Side-chain replacements in an antibody Fv against a Cro/CI family transcriptional regulator

The target was a Cro/CI family transcriptional regulator, or possibly one domain of it. The site comprised helical surfaces and an acidic loop, flanked by basic side chains.

Target sequence: MAPNSLGEIIKKIRVPVVAEACGCSPRAIYKWIANGSLPRTDYTDETNYAEKIALASGGQFTAAQIREVSKPKAA

Starting Fv: VH: QVQLVQSGAEVKKPGASVKVSCKASGYTSTDAANHWVRQAPGQGLEWMGRITDYDSRKKYAPRLQDRVTMTRDTSTSTVYMELSSLRSEDTAVYYCARFDFSTEEMYWGQGTTVTVSS VL: DVVMTQSPLSLPVTLGQPASISCKSSQSLLIEEDYTGLHWFQQRPGQSPRRLIYKASERDSGVPDRFSGSGSGTDFTLKISRVEAEDVGVYYCMQTVTMVRTFGQGTRLEIK

Folding the sequences together gives this model.
Amino acid sequence: MAPNSLGEIIKKIRVPVVAEACGCSPRAIYKWIANGSLPRTDYTDETNYAEKIALASGGQFTAAQIREVSKPKAA
Amino acid sequence: QVQLVQSGAEVKKPGASVKVSCKASGYTSTDAANHWVRQAPGQGLEWMGRITDYDSRKKYAPRLQDRVTMTRDTSTSTVYMELSSLRSEDTAVYYCARFDFSTEEMYWGQGTTVTVSS
Amino acid sequence: DVVMTQSPLSLPVTLGQPASISCKSSQSLLIEEDYTGLHWFQQRPGQSPRRLIYKASERDSGVPDRFSGSGSGTDFTLKISRVEAEDVGVYYCMQTVTMVRTFGQGTRLEIK
Repeated sequence: MAPNSLGEIIKKIRVPVVAEACGCSPRAIYKWIANGSLPRTDYTDETNYAEKIALASGGQFTAAQIREVSKPKAA
Repeated sequence: QVQLVQSGAEVKKPGASVKVSCKASGYTSTDAANHWVRQAPGQGLEWMGRITDYDSRKKYAPRLQDRVTMTRDTSTSTVYMELSSLRSEDTAVYYCARFDFSTEEMYWGQGTTVTVSS
Repeated sequence: DVVMTQSPLSLPVTLGQPASISCKSSQSLLIEEDYTGLHWFQQRPGQSPRRLIYKASERDSGVPDRFSGSGSGTDFTLKISRVEAEDVGVYYCMQTVTMVRTFGQGTRLEIK
């Protein structure tokens, strides 16, 4: 079954693993889970967290899947 | 040590196409965006678009979207920009620029002059 | 598209004197709390552009400390505390708040 949310993906990989892969605090990862979205920088090509999460999953999820289930907050 | 080397100058007629290459050498990561920026004689800079390394995601400037194509060849660390249906106003120096998502470093090619004349 | 407006477009300066370049945007350039999508580039005569300042105020590697950037929201400034001969060129601001990047018109700095 394809994941329905960013939170499902991150929980499968584990928060500490995602935090280390992205170079972020676990607090930041919990914020992404709560928002259902990556930071807006991932959608303006300032960061590439979707790719780092995909790699941390061991190929279980792709960056495209991660971006598809995530939506940036409106400005 | 990272160096971007672009292909040589081109002279084209209206209606033709041009394909400019940009080869990265030295240490490069696969976590970068490859941008193209052009500059008409005596004018400012115009962003044309970008293609990403990992998944080849493309975004083009709306004014050029129907004429520009960006591609990459991972085996040679080369990105390409092709502009079709050339007009005289496409005469410009075309620059590639590479933004590394991890280091936030930015590198520029030397530029490629494209001249469109009848 | 986000419109970027620079002033002045031509800036003659006496060597050793300060210079200031303004860049205004048609919308806020704040992407995240600590991430402003406003960057400054220098293009010396006959050369490729070079980034000087990124994220409004961060000096790029190898850029002298006489260059500084400031501002927030829609109003930004590039300052050169003491202009040197090697500073001759055109300066551009650029926004990255949207994926479609846009530049200001450029400011030509000249020694008078």

Every structure and every change in binding described here was computed, and none was measured. Numbering is sequential along each chain. Antibody residues are marked VH or VL, and unmarked residues belong to the target.

1. The replacements were VH Asp31 to Tyr, VL Leu30 to Ser and VL Arg101 to Asn. The aspartate had hydrogen-bonded to Asn48 and formed a salt bridge with Lys52, the leucine had grazed Arg40, and the arginine had bonded to the Thr44 backbone. Predicted affinity was far lower than for the starting design. The variant could not be placed reliably, perhaps because two polar anchors were removed together.

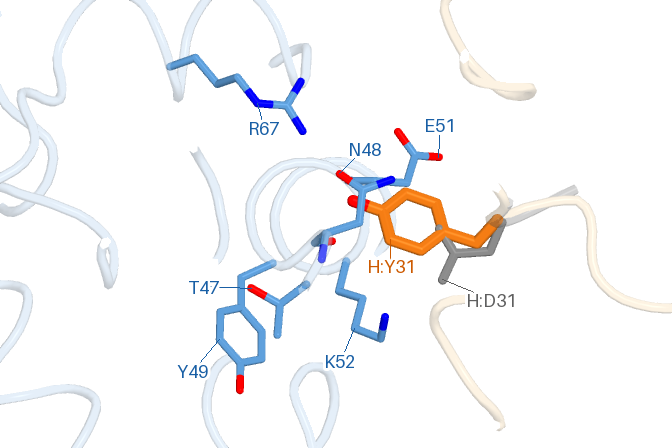
VH Asp31 (gray) to Tyr (orange), overlaid on the earlier pose, with target residues including Asn48, Glu51 and Lys52 in blue. The close-ups each come from a single predicted structure, whose polar contacts are dashed; the text follows the consensus of the predictions, so the two can differ.

2. This step combined VH Tyr54 to Phe, VL Glu32 to Asp and VL Met99 to Tyr. The old tyrosine had rested on Glu51 and the methionine on Asp45, while the glutamate had lain against Pro39 and Arg40, bonding to the latter's backbone. The score was about the same, and the starting design stayed. VH Phe54 reached Leu55 as well as Glu51, but both new VL residues made little contact, so gains and losses may have cancelled.

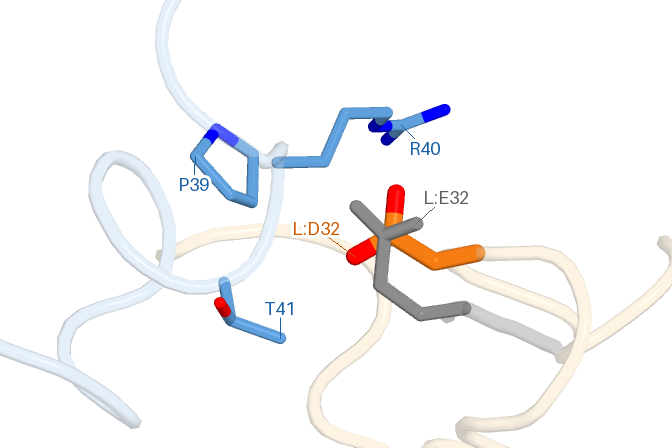
VL Glu32 to Asp beside target Pro39, Arg40 and Thr41.

3. VH Phe99 to Glu and VH Phe101 to Tyr altered two CDR-H3 rings, the first lying against Glu46 and the second across Asp45, Thr47 and Asn48. The variant was far inferior by the score and had no dependable pose. Repulsion between the new carboxylate and the acidic loop was a plausible cause.

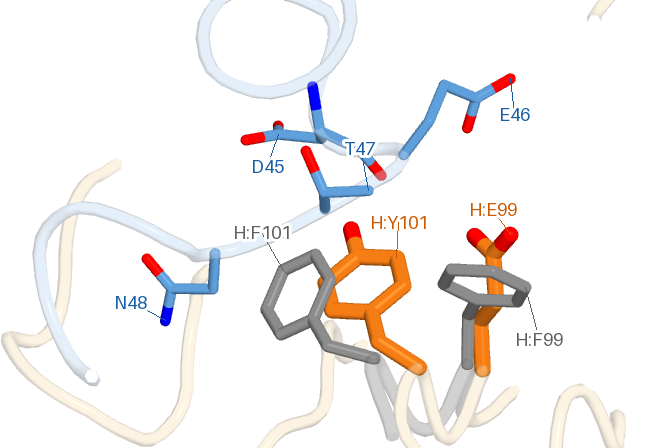
VH Phe99 to Glu and VH Phe101 to Tyr, overlaid on the earlier pose, with target Asp45 through Asn48.

4. VH Tyr54 to Arg was paired with VL Arg101 to Ser. The old residues had contacted Glu51 and the Thr44 backbone, respectively. Predicted affinity was lower, and the binding geometry was uncertain. Loss of the ring, the backbone hydrogen bond or both may have been responsible.

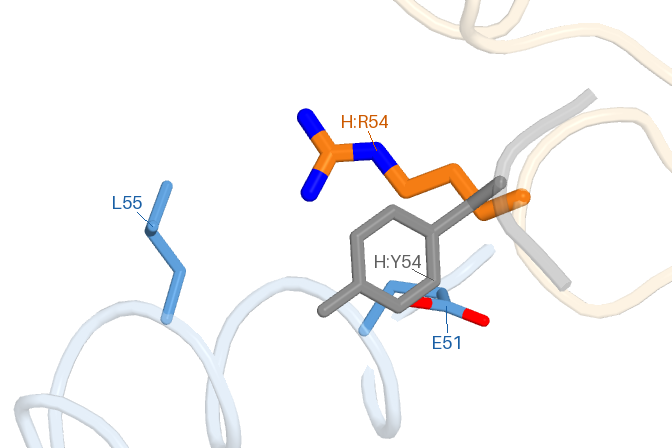
VH Tyr54 to Arg with target Glu51 and Leu55.

5. Next came VH Asp31 to Leu, VH Tyr54 to Asn and VL Met99 to Glu. The first position had engaged Asn48 and Lys52, the second Glu51 and the third Asp45. Predicted affinity was much lower, and no reliable pose emerged. Each replacement could have contributed: leucine offers no polar group, asparagine has less surface than a ring, and glutamate might repel Asp45.

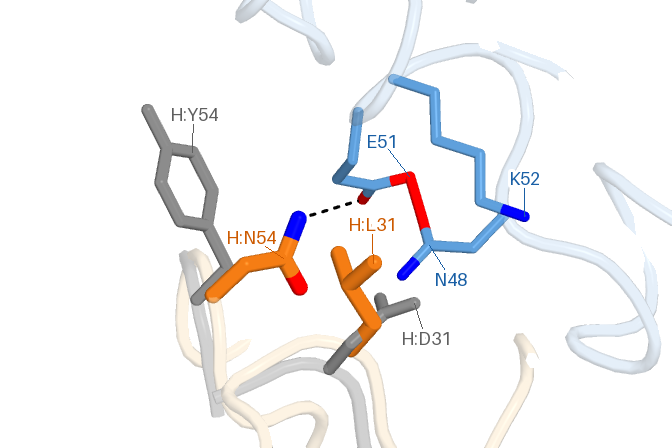
VH Asp31 to Leu and VH Tyr54 to Asn with target Asn48, Glu51 and Lys52.

6. VH Asp31 to Tyr and VH Phe101 to Leu changed the partner of Asn48 and Lys52 and the ring covering Asp45, Thr47 and Asn48. By the score, this variant was far inferior, and its placement was unresolved. All three variants lacking VH Asp31 had fared badly, suggesting that the starting interface relied on it, although it was never replaced alone.

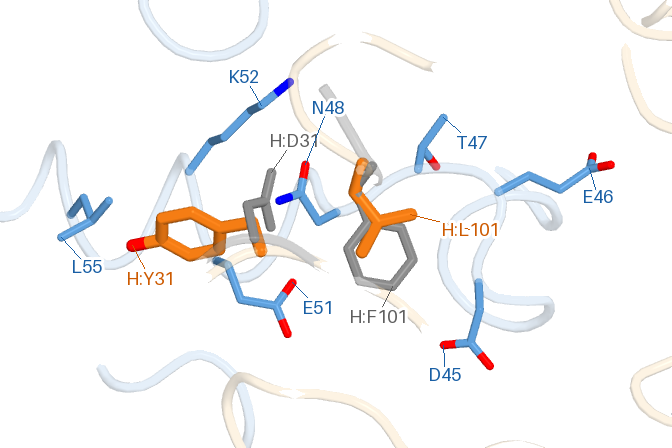
VH Asp31 to Tyr and VH Phe101 to Leu with target residues including Asp45, Asn48 and Lys52.

7. VH Phe101 to Tyr was combined with VL Val97 to Gly. The phenylalanine had covered Asp45, Thr47 and Asn48, and the valine's backbone had bonded to Arg40. Predicted affinity was higher, making this the best design so far. VH Tyr101 kept the ring contacts, extended them to Glu46 and hydrogen-bonded to Asp45, whereas VL Gly97 only brushed Thr44. A ring bearing a hydrogen-bond donor probably suited the acidic loop, though the two effects were not separated. The result also pointed to VH Glu99 as the likelier problem in step 3.

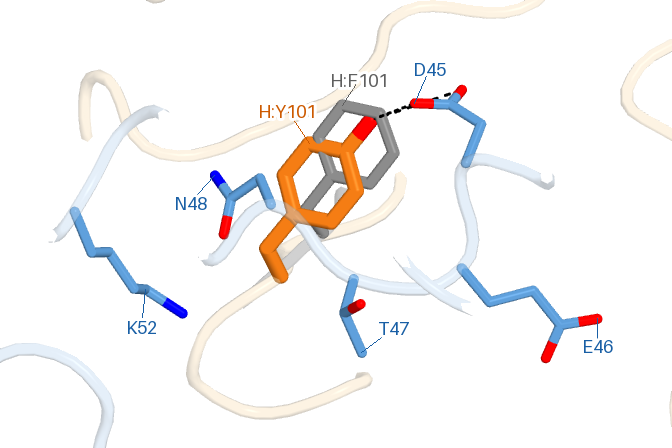
VH Phe101 to Tyr with target Asp45 through Asn48 and Lys52.

8. The replacements were VH Arg57 to Tyr and VL Met99 to Tyr. The arginine had formed salt bridges with Asp45 and Glu51 but sat near the like-charged Arg67, and the methionine had touched Asp45. The variant was superior by the score, and both replacements were carried forward. VH Tyr57 lay against Arg67 and VL Tyr99 against Thr44. VH Tyr54 also reached Ala54 and Ala63, although VH Tyr101 lost hold of Asp45. Exchanging repulsion at Arg67 for aromatic packing may have outweighed the lost salt bridges.

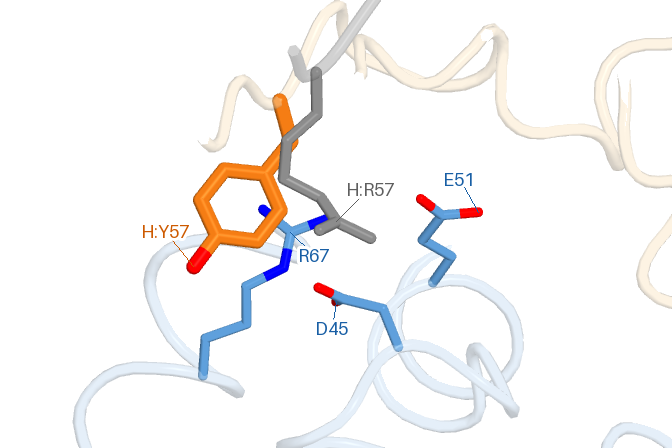
VH Arg57 to Tyr with target Asp45, Glu51 and Arg67.

9. This step introduced VH Ala33 to Arg, VH Tyr54 to Phe and VL Ile31 to Leu. The alanine had made no stable contact, the tyrosine had covered Glu51, Ala54, Leu55 and Ala63, and the isoleucine had touched Arg40, Thr41 and Thr44. Predicted affinity was higher, and all three were kept. VH Arg33 formed salt bridges with Asp45 and Glu51, VH Phe54 covered the same patch, and VL Leu31 retained both threonines. The new charge pairing seemed the likeliest benefit, even though VH Asp31 lost its bridge to Lys52.

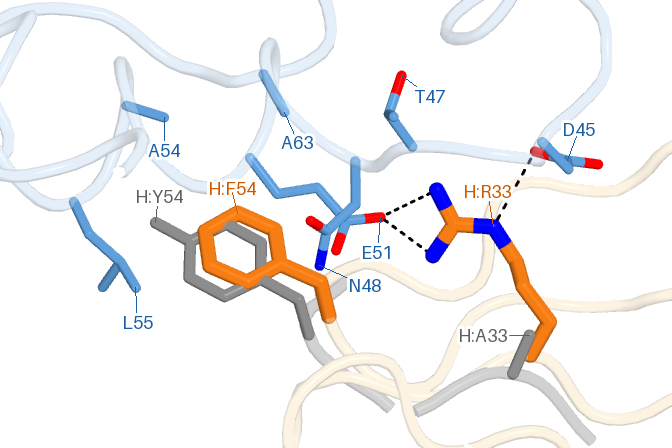
VH Ala33 to Arg and VH Tyr54 to Phe with target residues including Asp45, Glu51, Leu55 and Ala63.

10. VH Tyr101 to Arg was made with VL Thr98 to Leu and VL Arg101 to Leu. The tyrosine had spanned Asp45 through Asn48 and bonded to the Asp45 backbone. The threonine had grazed Thr44, whose backbone the old arginine had held. The result was inferior by the score to the step 9 design. VH Arg101 bonded to the Glu46 backbone but covered only Glu46 and Asn48, and neither leucine made substantial contact. Positive charge apparently did not compensate for reduced packing and the lost Thr44 bond.

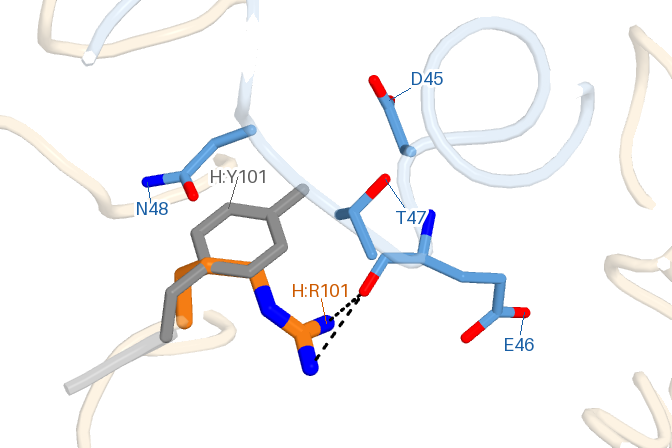
VH Tyr101 to Arg with target Asp45, Glu46, Thr47 and Asn48.

11. VH Asp55 to Ser accompanied VL Leu30 to Val. The aspartate had paired with Arg67 while lying near the like-charged Glu51, and the leucine had skimmed Arg40. Predicted affinity was far lower. VH Ser55 hydrogen-bonded to Glu51, but the Arg67 bridge was gone, VH Arg33 lost its bridge to Glu51, and VH Phe54 left Ala54 and Ala63. Since VL Val30 remained peripheral, the serine was the likelier cause.

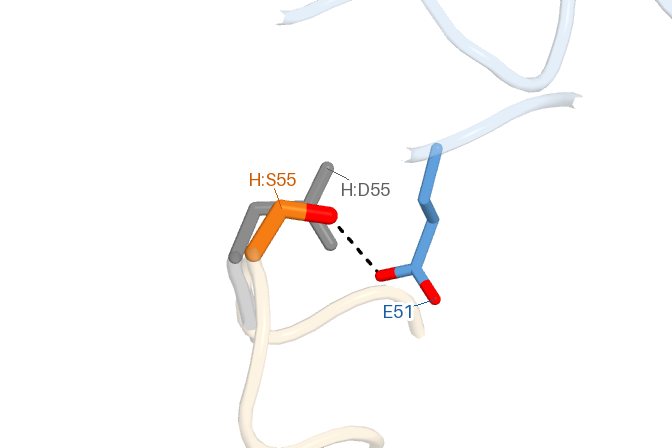
VH Asp55 to Ser with target Glu51, the earlier binder overlaid on the new pose.

12. VH Arg33 to Asp and VL Arg101 to Ser replaced two arginines, one bridging Asp45 and Glu51 and the other bonded to the Thr44 backbone. The variant proved far inferior by the score. The Fv adopted a different pose, in which neither new residue held a stable contact. An aspartate facing two target carboxylates was probably unfavorable, and losing the backbone bond may have added to the cost.

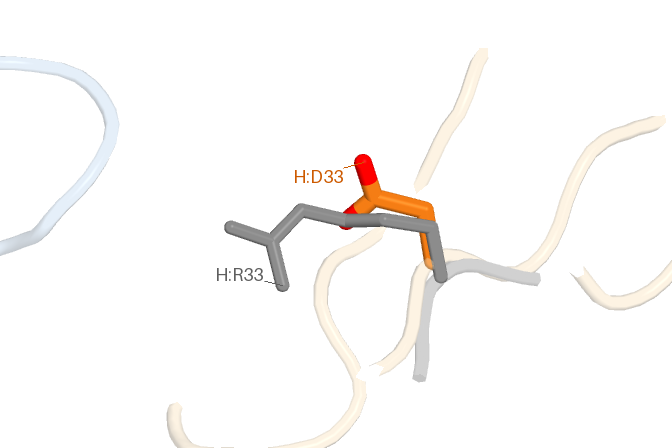
VH Arg33 to Asp, with the earlier binder overlaid on the new pose.

13. The next pair was VL Glu32 to Asp and VL Tyr99 to Phe. The glutamate had touched Pro39 and bonded to the Arg40 backbone, and the tyrosine by then rested on Tyr43. Predicted affinity was essentially unchanged, and neither was adopted. VL Asp32 kept Pro39 and bonded to Thr41 instead, while VL Phe99 only grazed Tyr43 and Thr44. This part of the site seemed to accept alternative hydrogen bonds.

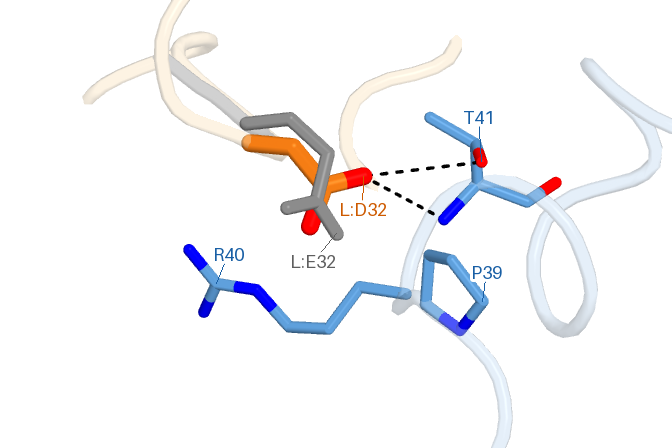
VL Glu32 to Asp with target Pro39, Arg40 and Thr41.

14. VL Tyr35 to Ala and VL Thr96 to Ser shortened two side chains that had packed against and hydrogen-bonded to Glu46, the tyrosine also touching Thr41. The variant was comparable by the score, so the best design so far stood. VL Ser96 preserved its bond to Glu46, while VL Ala35 scarcely reached Thr41. The contacts did not explain why removing the ring cost so little.

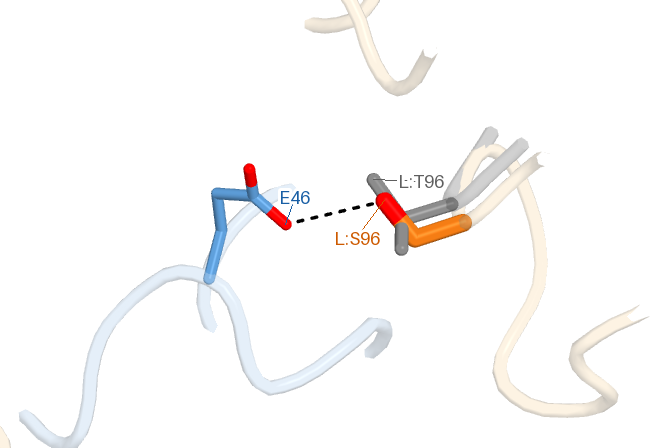
VL Thr96 to Ser with target Glu46.

15. VH Tyr57 to Arg was tested with VL Glu32 to Asp. The tyrosine had lain against Arg67, and the glutamate had engaged Pro39 and the Arg40 backbone. Predicted affinity was lower. VH Arg57 sat near Arg67 again and took over the Asp45 and Glu51 salt bridges from VH Arg33, while VL Asp32 made only glancing contact. Because VL Asp32 had been tolerated in steps 2 and 13, repulsion and competition from the arginine offered the better explanation.

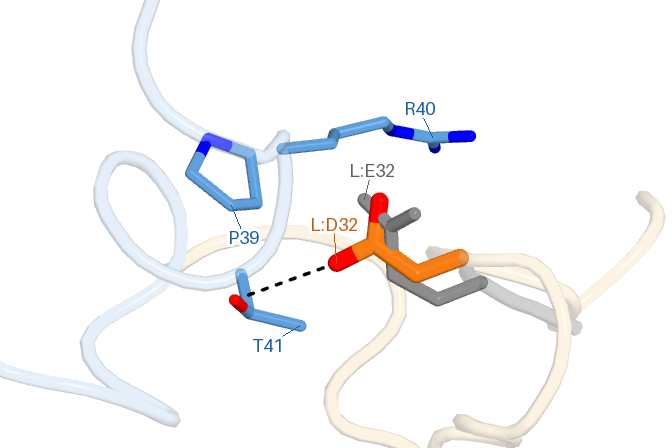
VL Glu32 to Asp near target Pro39, Arg40 and Thr41.

16. VH Phe54 to Tyr and VL Tyr99 to Met restored two starting residues. The phenylalanine had covered Glu51, Ala54, Leu55 and Ala63, and the outgoing tyrosine had touched Tyr43. The score barely moved, and the replacements were not kept. VH Tyr54 retained all of that patch except Leu55, and VL Met99 met Thr44 and Asp45. Neither position therefore seemed to have driven the gains in steps 8 and 9.

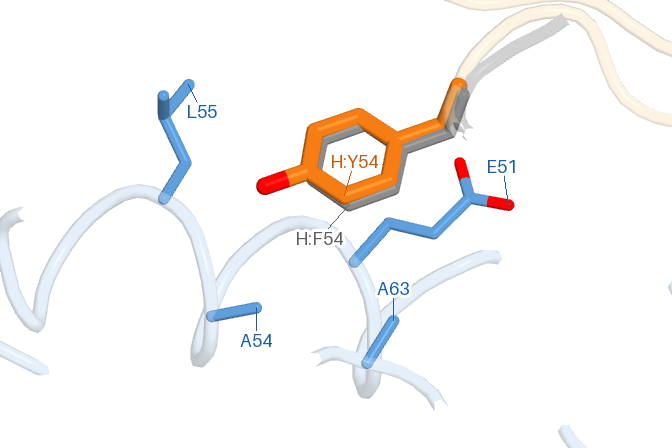
VH Phe54 to Tyr with target Glu51, Ala54, Leu55 and Ala63.

17. This step combined VH Arg33 to Tyr, VH Asp100 to His and VL Gly97 to Val. The arginine had bridged Asp45 and Glu51, the aspartate had lacked a stable contact, and the glycine's backbone had bonded to Arg40. Predicted affinity stayed about level, and none was adopted. VH Tyr33 lay against Asp45, Asn48 and Glu51 and hydrogen-bonded to Glu51, apparently substituting for the salt bridges. VH His100 found no steady partner, and VL Val97 only brushed Arg40 and Thr44.

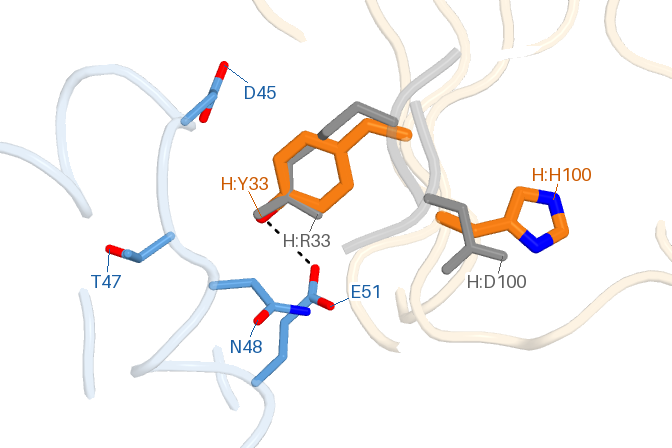
VH Arg33 to Tyr and VH Asp100 to His with target Asp45, Thr47, Asn48 and Glu51.

The best design overall came from step 9. It carried VH Arg33, VH Phe54, VH Tyr57, VH Tyr101, VL Leu31, VL Gly97 and VL Tyr99. Its predicted affinity was far higher than that of the starting Fv, and its interface was modelled with confidence.

Final Fv: VH: QVQLVQSGAEVKKPGASVKVSCKASGYTSTDARNHWVRQAPGQGLEWMGRITDFDSYKKYAPRLQDRVTMTRDTSTSTVYMELSSLRSEDTAVYYCARFDYSTEEMYWGQGTTVTVSS VL: DVVMTQSPLSLPVTLGQPASISCKSSQSLLLEEDYTGLHWFQQRPGQSPRRLIYKASERDSGVPDRFSGSGSGTDFTLKISRVEAEDVGVYYCMQTGTYVRTFGQGTRLEIK

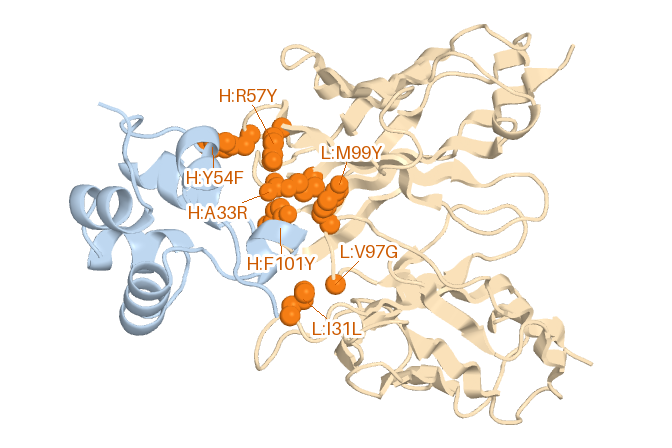
The final complex, with the target pale blue, the Fv pale orange and side chains differing from the start as orange spheres.

Because replacements were always made in groups, the preferences of single positions remained inferences. The predictions favored an aromatic ring, probably best as tyrosine, at VH 101 over the loop from Asp45 to Asn48, and a large hydrogen-bond donor, arginine or tyrosine, at VH 33 facing Asp45 and Glu51. On the helical surface, they favored phenylalanine or tyrosine at VH 54 against Glu51, Ala54 and Ala63, with VH Asp55 and VH Tyr57 engaging Arg67. VH Arg50 paired with Asp45 in both the starting and final designs but was never varied.

In VL, the predictions favored keeping VL Arg101 on the Thr44 backbone, since every variant lacking it was inferior by the score. Threonine or serine at VL 96 supplied a hydroxyl to Glu46, and VL positions 32, 35, 97 and 99 tolerated some change. The predictions argued against new carboxylates facing the acidic residues, arginine at VH 57 beside Arg67, and loss of the rings at VH 54 or VH 101. They also disfavored bulky replacements for VH Asp31, at least in the starting interface.